The nanobody covers a surface of Yersinia pseudotuberculosis phosphoglycolate phosphatase where helices, bearing both nonpolar and charged side chains, lie beside a loop rich in glycine and tyrosine.

Target sequence: MVKFKAIRGVAFDLDGTLVDSAPGLARAIDMALAHQGLPAAGEALVSTWIGNGADVLVERALHWAGREHNAQLVAQTRELFDHYYAKTVEQGSQLFPQVKATLAQLAANGLPIGLITNKPTPFVAPLLTSLGIADYFSVIIGGDDVVVKKPHPAPLYLLLGKLGLHAREMLFVGDSRNDIMAAQAAGCPCIGLTYGYNYGEAIATSHPDCVLAHFADLLPAIGLPSLKDQEV

Starting nanobody: QLQLVESGGGLVQAGGSLRLSCTASGRYDGIGWFRQGPGKEREFVALINTARGRIYYADSVKGRFTISRDNAKNTLYLQMNSLKSEDTAVYYCAAFQNDPDSPSDSVYWGKGTRVTVSS

Co-folded model of the target and the binder:
Amino acid sequence: MVKFKAIRGVAFDLDGTLVDSAPGLARAIDMALAHQGLPAAGEALVSTWIGNGADVLVERALHWAGREHNAQLVAQTRELFDHYYAKTVEQGSQLFPQVKATLAQLAANGLPIGLITNKPTPFVAPLLTSLGIADYFSVIIGGDDVVVKKPHPAPLYLLLGKLGLHAREMLFVGDSRNDIMAAQAAGCPCIGLTYGYNYGEAIATSHPDCVLAHFADLLPAIGLPSLKDQEV
Amino acid sequence: QLQLVESGGGLVQAGGSLRLSCTASGRYDGIGWFRQGPGKEREFVALINTARGRIYYADSVKGRFTISRDNAKNTLYLQMNSLKSEDTAVYYCAAFQNDPDSPSDSVYWGKGTRVTVSS
Repeated sequence: MVKFKAIRGVAFDLDGTLVDSAPGLARAIDMALAHQGLPAAGEALVSTWIGNGADVLVERALHWAGREHNAQLVAQTRELFDHYYAKTVEQGSQLFPQVKATLAQLAANGLPIGLITNKPTPFVAPLLTSLGIADYFSVIIGGDDVVVKKPHPAPLYLLLGKLGLHAREMLFVGDSRNDIMAAQAAGCPCIGLTYGYNYGEAIATSHPDCVLAHFADLLPAIGLPSLKDQEV
Repeated sequence: QLQLVESGGGLVQAGGSLRLSCTASGRYDGIGWFRQGPGKEREFVALINTARGRIYYADSVKGRFTISRDNAKNTLYLQMNSLKSEDTAVYYCAAFQNDPDSPSDSVYWGKGTRVTVSS
């Protein structure tokens, strides 16, 4: 069913929307903990901490490891995490189902594709290249490209300016209330995905314009043909 | 405050089976089982990341244990088959909340249920 008309561009969040980044993040966190003489958390636990940026991830890892933490210890551990993640960012991460095929269909229909992520800018392009999707994005806004990250609308304003689009023409797709709040504040139509990380709440509680359980369903939502189901 | 109540522990012969249950009083982003054997550190057993729809198992239990959930009852299960004496432990239910406003309060524990596997 078509839910959005007059869409001239589509922008996406990265972690939890396009990419399951838990493996690379977990590897880097455990290496940082090991350097500090602390026990590993493992991917299962780390996956429950993702979505609020690297500082929060580090704080949760330190709390799990039983260390009282302060700004200095968080900063030290964050530096170690960044060092190790530079080595692990391309390892173990996977696209969510049908992401690549869906991006290919958007590109084939002439829609410019943007990326807006709170992930630090240097880690974004290597990850996209390793997953074979870098060439789909005409504009990439990483966490270091703005003064204020999502849920603030600043990254969306920057992307709108770079694409030359009005807010109503750019569909934003994300998996958390940070994404929905940023889109609403910017005046962009938005889709919330159910399969990402949204703080233990259904994404519908942030009132996106549309809620989807499968990434590829965004195609019929904007009036493009559906993908056929494919076994992976 | 999220509360977790485990049940189903007990004494079982090696090679036998047991099912643990954990009922949660509220919502979470992940929920799973940890265990602490005699004289050992607490260790990961199995976890469901509900936000991502992924299930994780420790290598030591893969193929023998199955984690599952009944959403209507907000109850987590651990089906333990082919039990070994090494599986003797107190089993703890743990729930994880990914609250951006409370980064240090991310995990809640049950009181545990004891499993003893006899030879």

Nothing here is measured in a lab: both the structures and the effects of mutations are computed predictions. Numbering is sequential along each chain and follows no antibody scheme. All mutations are in the binder, and each mutant is compared with its parent, the best design so far.

The mutant p.Ala51Asn/p.Asp105Ser is a poorer predicted binder than the starting design. Binder Ala51 lies against target Tyr197 and shares a backbone hydrogen bond with Gly196, whereas asparagine only rests on Gly200. The new serine reaches target Arg60 and His63, but binder Phe34 leaves target Leu45 and Trp64, and the lost nonpolar contact may outweigh the gains.

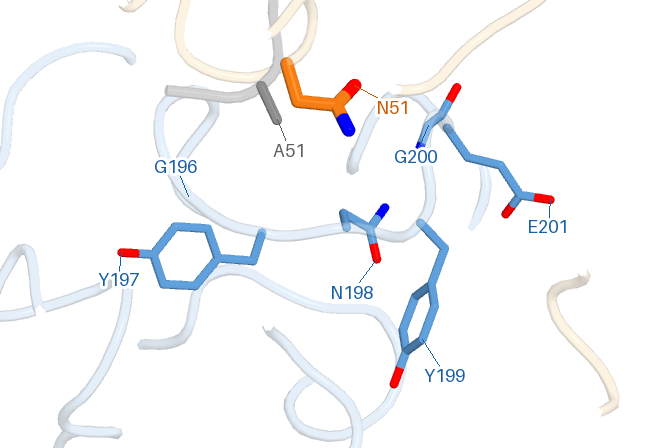
The site of p.Ala51Asn, with the old side chain gray, the new one orange and target residues Gly196 to Glu201 blue. Throughout, dashed lines are the polar contacts of just the one model drawn; a bond that most other predictions lack is treated as absent in the text.

With p.Arg52Leu/p.Asp105Ser/p.Ser106Tyr, predicted affinity falls. Leucine sits against target Phe96 and Tyr197 but cannot replace arginine's salt bridge to Asp20, and the new tyrosine finds no lasting partner. Binder Phe34 and Leu47 also lose helix contacts, so the missing charge is only one possible cause.

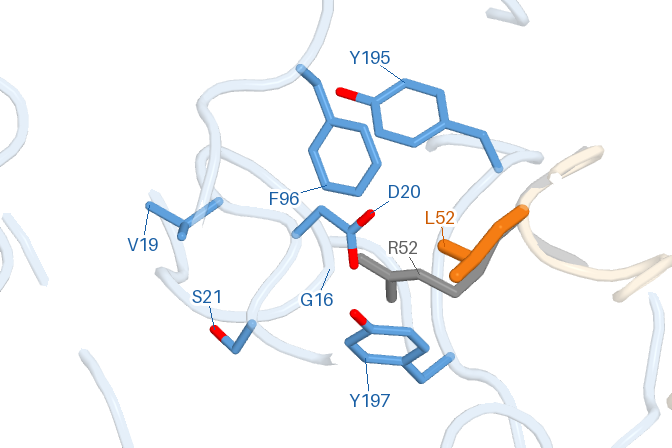
A view of p.Arg52Leu near target Asp20, Phe96, Tyr195 and Tyr197.

The modelled interaction gets much weaker with p.Tyr28Gln/p.Ala51Tyr/p.Asp99Gln. In the parent, binder Tyr28 has no stable contact, while Ala51 and Asp99 bond through their backbones to target Gly196 and Arg60. Tyrosine may be too bulky at 51, but the mutant cannot be placed reliably on the target, so this is conjecture.

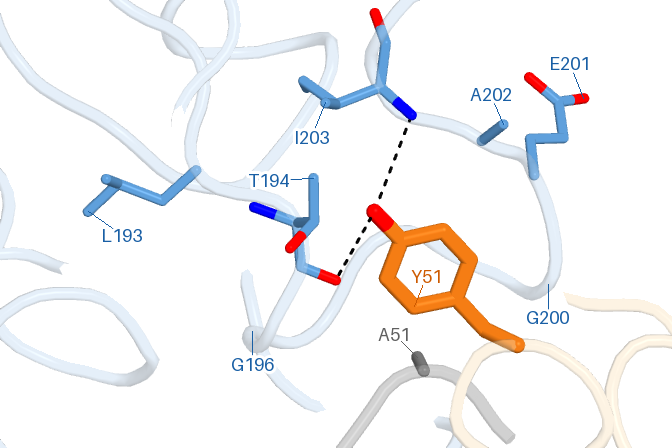
The mutation p.Ala51Tyr amid target Thr194, Gly196, Gly200 and Glu201.

The combination p.Thr50Val/p.Ala51Asn/p.Ser102Gly underperforms in silico. Asparagine stays on target Tyr197 and hydrogen bonds to the backbone of Gly200 in place of Gly196, while neither the valine nor the glycine engages steadily. Binder Phe34 and Trp109 both come off target Trp64, which may account for the decline.

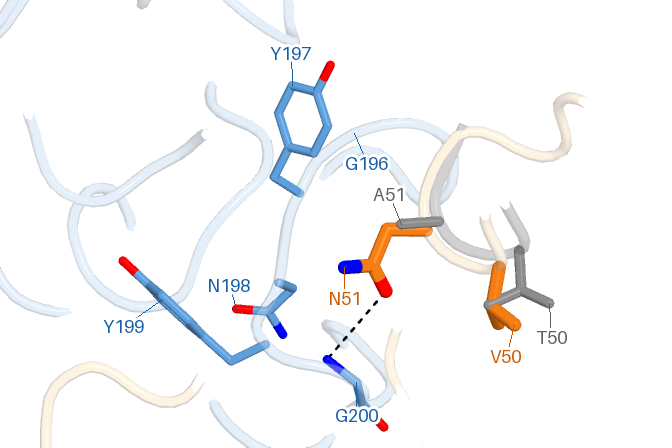
Binder p.Ala51Asn/p.Thr50Val beside the target loop from Gly196 to Gly200.

Predicted affinity falls with p.Arg27His/p.Arg52Trp. Histidine bonds to the backbone of target Gly200, and tryptophan spreads over target Gly16, Asp20, Phe96, Tyr195 and Tyr197. The salt bridge from position 52 is gone, however, and covering an acid with a large, mostly nonpolar ring could cost more than the extra contact returns.

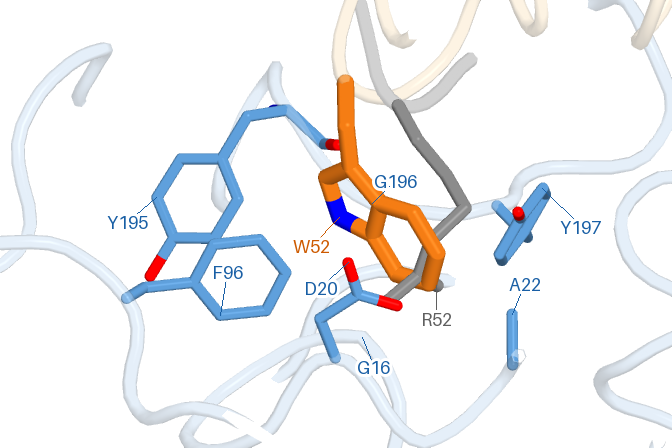
The surroundings of p.Arg52Trp, including target Gly16, Asp20, Phe96 and Tyr197.

With p.Asp29Val/p.Ala51Ser/p.Arg54Lys, the modelled interaction gets stronger, and this mutant becomes the parent. Valine gives up aspartate's hydrogen bond to target Gly200 but touches Thr48 as well as Tyr199, plausibly sparing the cost of burying a charge. Lysine pairs with target Glu43 where arginine paired with Asp20, and serine only brushes the loop that alanine bonded to. No one mutation can be given the credit.

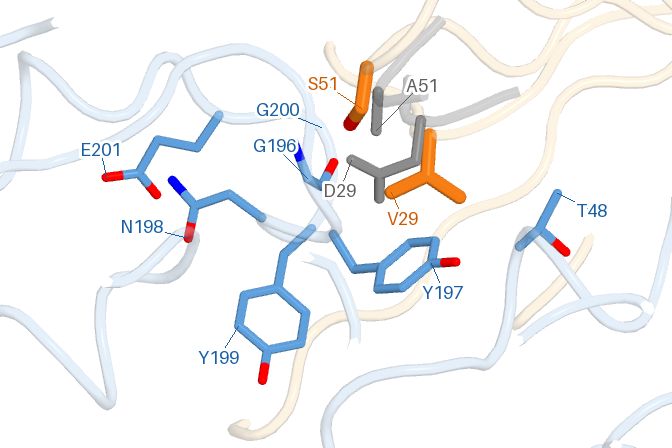
Binder p.Ala51Ser/p.Asp29Val with target Thr48 and the loop around Tyr199.

The pair p.Phe96Ile/p.Pro103Gln makes a poorer predicted binder. The binder's Phe96 spans target Leu45, Thr48 and Trp64, and the smaller isoleucine misses Trp64. Glutamine meets target His69 and drops proline's backbone hydrogen bond to Arg60. Either reduced nonpolar cover or a floppier binder loop could be responsible.

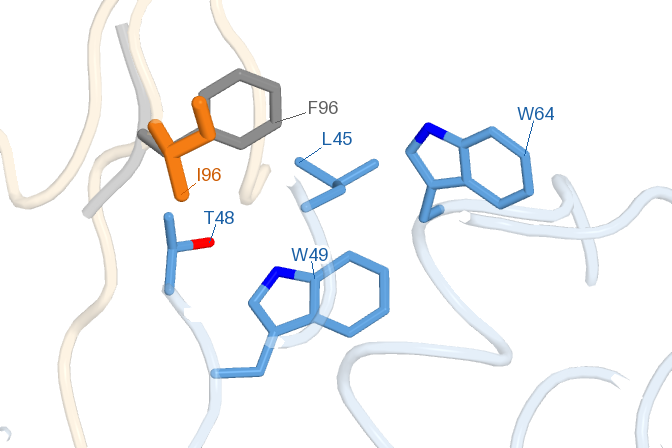
A view of p.Phe96Ile facing target Leu45, Thr48, Trp49 and Trp64.

For p.Ser51Asn/p.Asn98Phe/p.Ser106Tyr, predicted affinity falls sharply. Both replaced serines merely graze the target, but binder Asn98 hydrogen bonds to target Asn52, Arg60 and the backbone from Thr48 to Ile50. A phenyl ring cannot make those bonds and may not fit, though there is no trustworthy model of this complex to check.

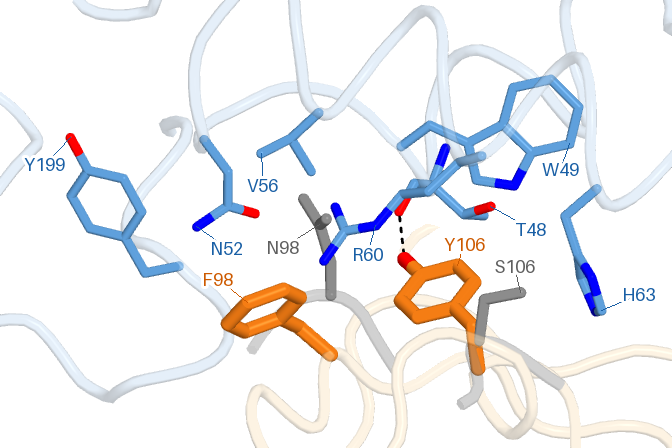
Binder p.Asn98Phe/p.Ser106Tyr near target Trp49, Asn52, Arg60 and His63.

The mutant p.Asn49Thr/p.Arg52His/p.Ser106Arg outperforms its parent in silico and is carried forward. Histidine trades the salt bridge with target Asp20 for a hydrogen bond, lies against target Phe96 and pairs backbone to backbone with Tyr195. A compact polar ring may suit this mix of acid and aromatics. Threonine gives up asparagine's bonds to target Ser47 and the new arginine has no steady partner, but their effects cannot be separated from the histidine's.

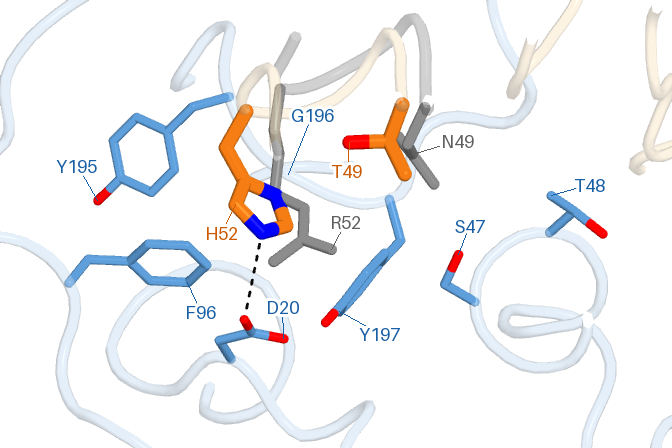
The sites of p.Arg52His/p.Asn49Thr with target Asp20, Ser47, Phe96 and Tyr195.

Predicted affinity is essentially unchanged by p.Thr50Val/p.Ser51Asn, so the parent stays. Where serine rested on target Gly196, asparagine bonds to the backbone of Asn198, Gly200 and Glu201, and valine settles on Gly200. These gains may be cancelled as binder Arg27 loses its salt bridge to target Glu201 and binder His52 its bond to target Asp20.

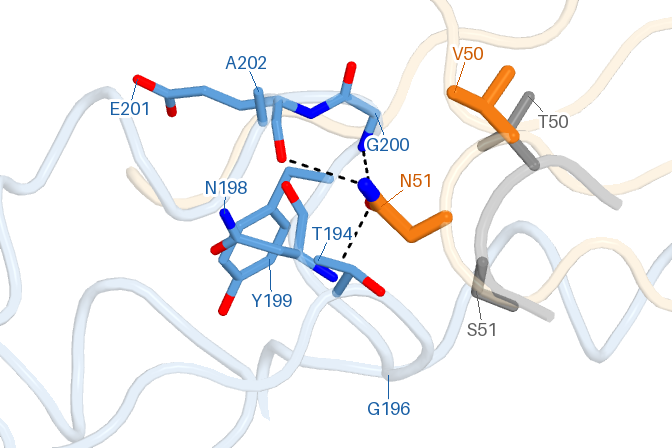
Binder p.Ser51Asn/p.Thr50Val alongside target Gly196, Asn198, Gly200 and Glu201.

The combination p.Ser51Asn/p.Phe96Val/p.Ser102Gly is a far poorer predicted binder. Asparagine and glycine add hydrogen bonds to target Gly196 and Arg60, but valine holds only Thr48, losing phenylalanine's reach to Leu45. Binder Leu47 also leaves target Thr48. Since Asn51 is tolerated in the preceding mutant, suspicion falls on the smaller side chain at 96 or the flexible glycine.

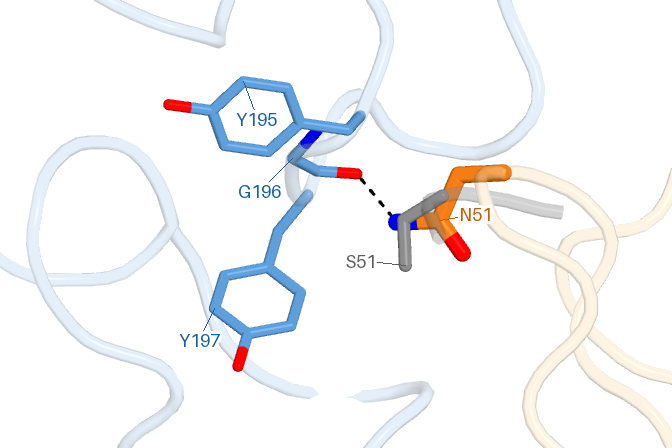
The mutation p.Ser51Asn next to target Tyr195, Gly196 and Tyr197.

With p.Ser51Asn/p.Ser104Glu, the modelled interaction holds about level, and the parent is kept. Asparagine adds a bond to the backbone of target Gly196, while binder His52 loses its bond to target Asp20. Glutamate, like the serine before it, bonds to target Arg60 through its backbone and forms no salt bridge, which may be why the added charge brings no evident benefit.

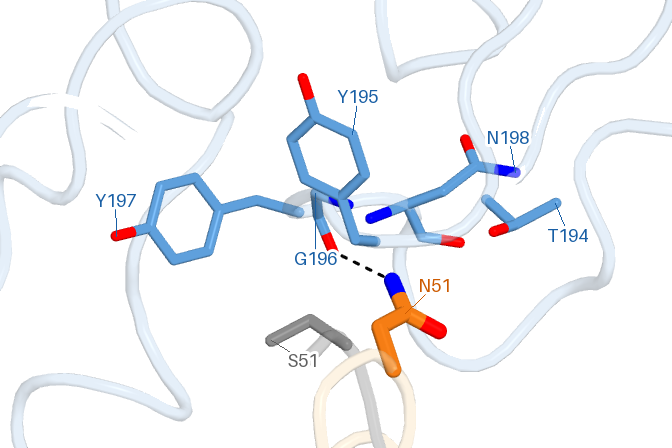
A view of p.Ser51Asn with the target stretch from Thr194 to Asn198.

The mutant p.Val29Ala/p.Asn98Val/p.Asp105Ser underperforms in silico. Alanine still meets target Thr48 and Tyr199, though with less surface to offer. Valine at 98 replaces hydrogen bonds to target Thr48, Ile50 and Arg60 with packing against Thr48, Trp49, Arg60 and Tyr199. Serine exchanges aspartate's bond to target Trp49 for bonds to Arg60 and His63. The contacts do not single out a cause.

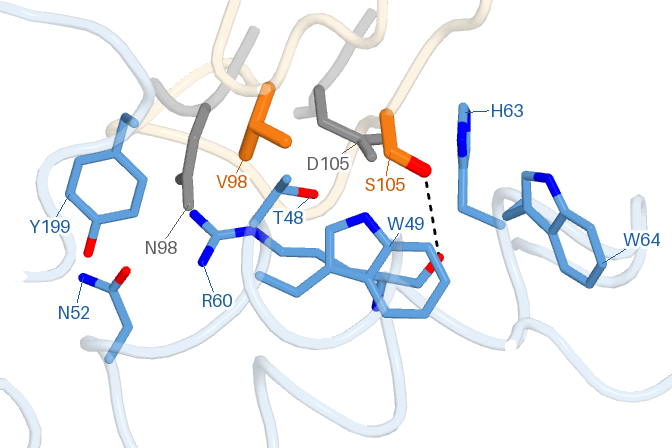
Binder p.Asn98Val/p.Asp105Ser among target Thr48, Trp49, Arg60, His63 and Tyr199.

With p.Ser51Asn/p.Asn98Val, predicted affinity rises, and both mutations pass into the parent. In place of serine's contact with target Gly196, asparagine bonds to the backbone of Asn198, Gly200 and Glu201, a natural role for an amide that both donates and accepts hydrogen bonds. Valine sheds the polar bonds at 98 and nestles against target Arg60 and Tyr199. Neither mutation brings a gain in its earlier combinations, so the benefit may depend on the pairing, or be masked there by other mutations.

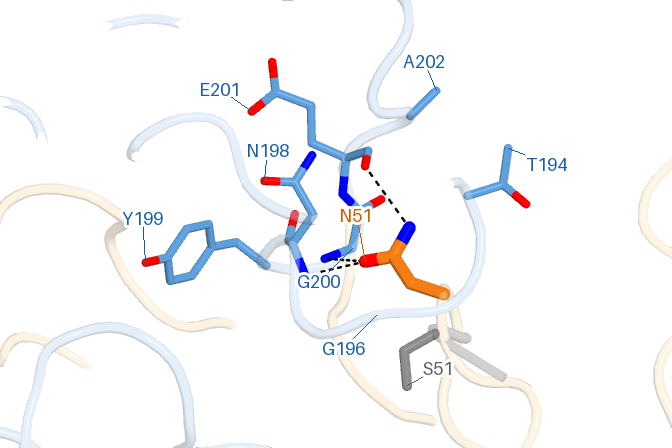
The site of p.Ser51Asn with target Gly196 and Asn198 to Ala202.

The modelled interaction gets weaker with p.Phe96Val/p.Ser104Glu/p.Arg106Tyr. Valine again keeps target Thr48 and loses Leu45, and binder Leu47 again slips off the threonine. Positions 104 and 106 have little or no contact before or after, making the missing aromatic ring at 96 the likeliest cause.

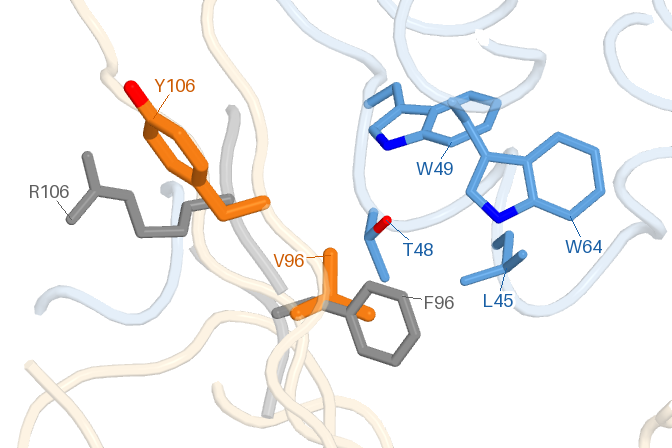
Binder p.Phe96Val/p.Arg106Tyr with target Leu45, Thr48, Trp49 and Trp64.

The pair p.Val98Trp/p.Val107Phe underperforms by a wide margin in silico. Phenylalanine touches target Trp64 just as valine did. Tryptophan gains target Thr48 and Trp49 but leaves Tyr199, while binder Thr50 and Asn51 lose their hold on target Gly200 and Asn198, respectively. Extra bulk against the helices may shift the binder's seat on the loop.

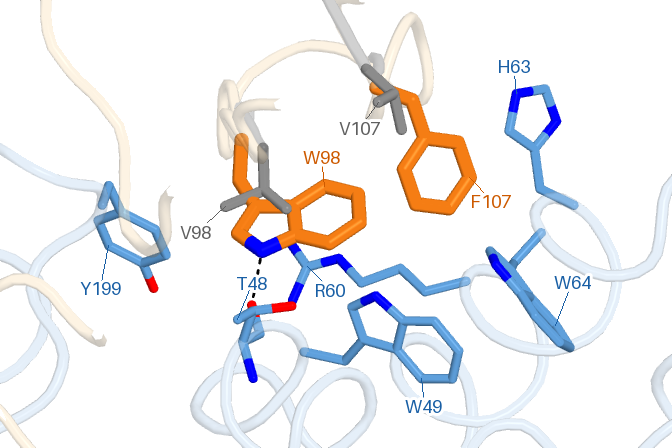
The sites of p.Val98Trp/p.Val107Phe near target Trp49, Arg60, Trp64 and Tyr199.

Predicted affinity falls steeply with p.Phe96Leu/p.Val98Trp/p.Pro103Asp, and no dependable arrangement of the complex emerges. In the parent, the phenylalanine covers target Leu45 and Thr48, the valine Arg60 and Tyr199, and the proline Val56 and Glu59. Crowding by tryptophan is a plausible cause, as is placing an aspartate near that glutamate.

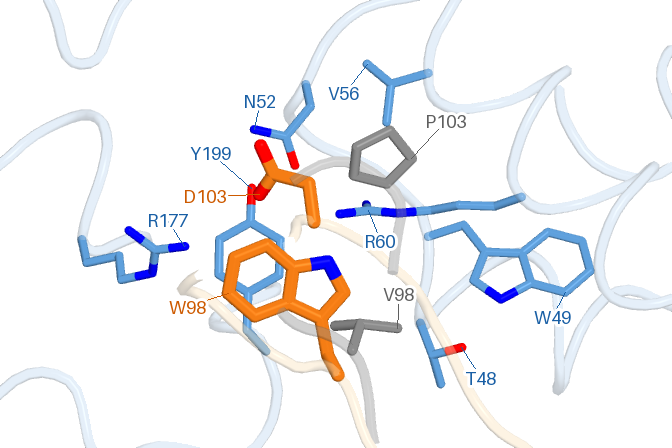
Binder p.Val98Trp/p.Pro103Asp amid target Trp49, Val56, Arg60 and Tyr199.

The combination p.Val29Ala/p.Asn51Asp/p.His52Leu gives a much poorer predicted binder. Alanine retains target Thr48 and Tyr199. Aspartate still bonds to the loop backbone but loses target Glu201, whose charge may repel it. Leucine lies on target Phe96 and Tyr197 and cannot hydrogen bond to Asp20. Binder Arg27 also leaves the loop, and any of the mutations could contribute.

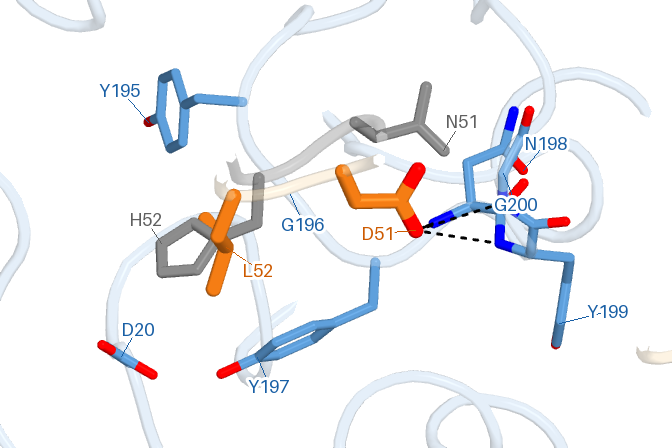
A view of p.Asn51Asp/p.His52Leu with target Asp20 and Tyr195 to Gly200.

The best design overall is the parent established by p.Ser51Asn/p.Asn98Val. It differs from the start by p.Asp29Val/p.Asn49Thr/p.Ala51Asn/p.Arg52His/p.Arg54Lys/p.Asn98Val/p.Ser106Arg and is a far better predicted binder, with a confidently modelled interface.

Final nanobody: QLQLVESGGGLVQAGGSLRLSCTASGRYVGIGWFRQGPGKEREFVALITTNHGKIYYADSVKGRFTISRDNAKNTLYLQMNSLKSEDTAVYYCAAFQVDPDSPSDRVYWGKGTRVTVSS

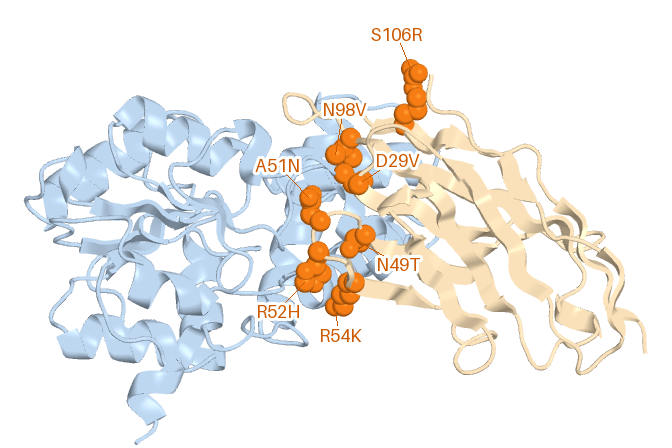
The whole final complex, with the target pale blue, the binder pale orange and side chains that differ from the start as orange spheres.

The predictions favor a binder that holds the helices and the glycine-rich loop together, although every preference is inferred from mutations made in groups. On the helices, they favor nonpolar cover: binder Phe96 over target Leu45 and Thr48, binder Phe44 and Leu47 on target Ala44, and binder Phe34 and Val107 on target Trp64. Valines at binder 29 and 98 suit the space around target Tyr199, and binder Pro103 fits against target Val56 and Glu59 while its backbone bonds to Arg60.

Elsewhere the favored side chains are polar. Asparagine at binder 51, when paired with Val98, serves the loop backbone at target Asn198, Gly200 and Glu201. Histidine at 52 suits target Asp20 and its aromatic neighbors, and lysine at 54 matches the charges of target Asp20 and Glu43. The changes to avoid, on these predictions, are smaller aliphatic residues at binder 96, large aromatics at 98, leucine or tryptophan at 52, tyrosine or aspartate at 51, alanine at 29 and loss of the proline at 103.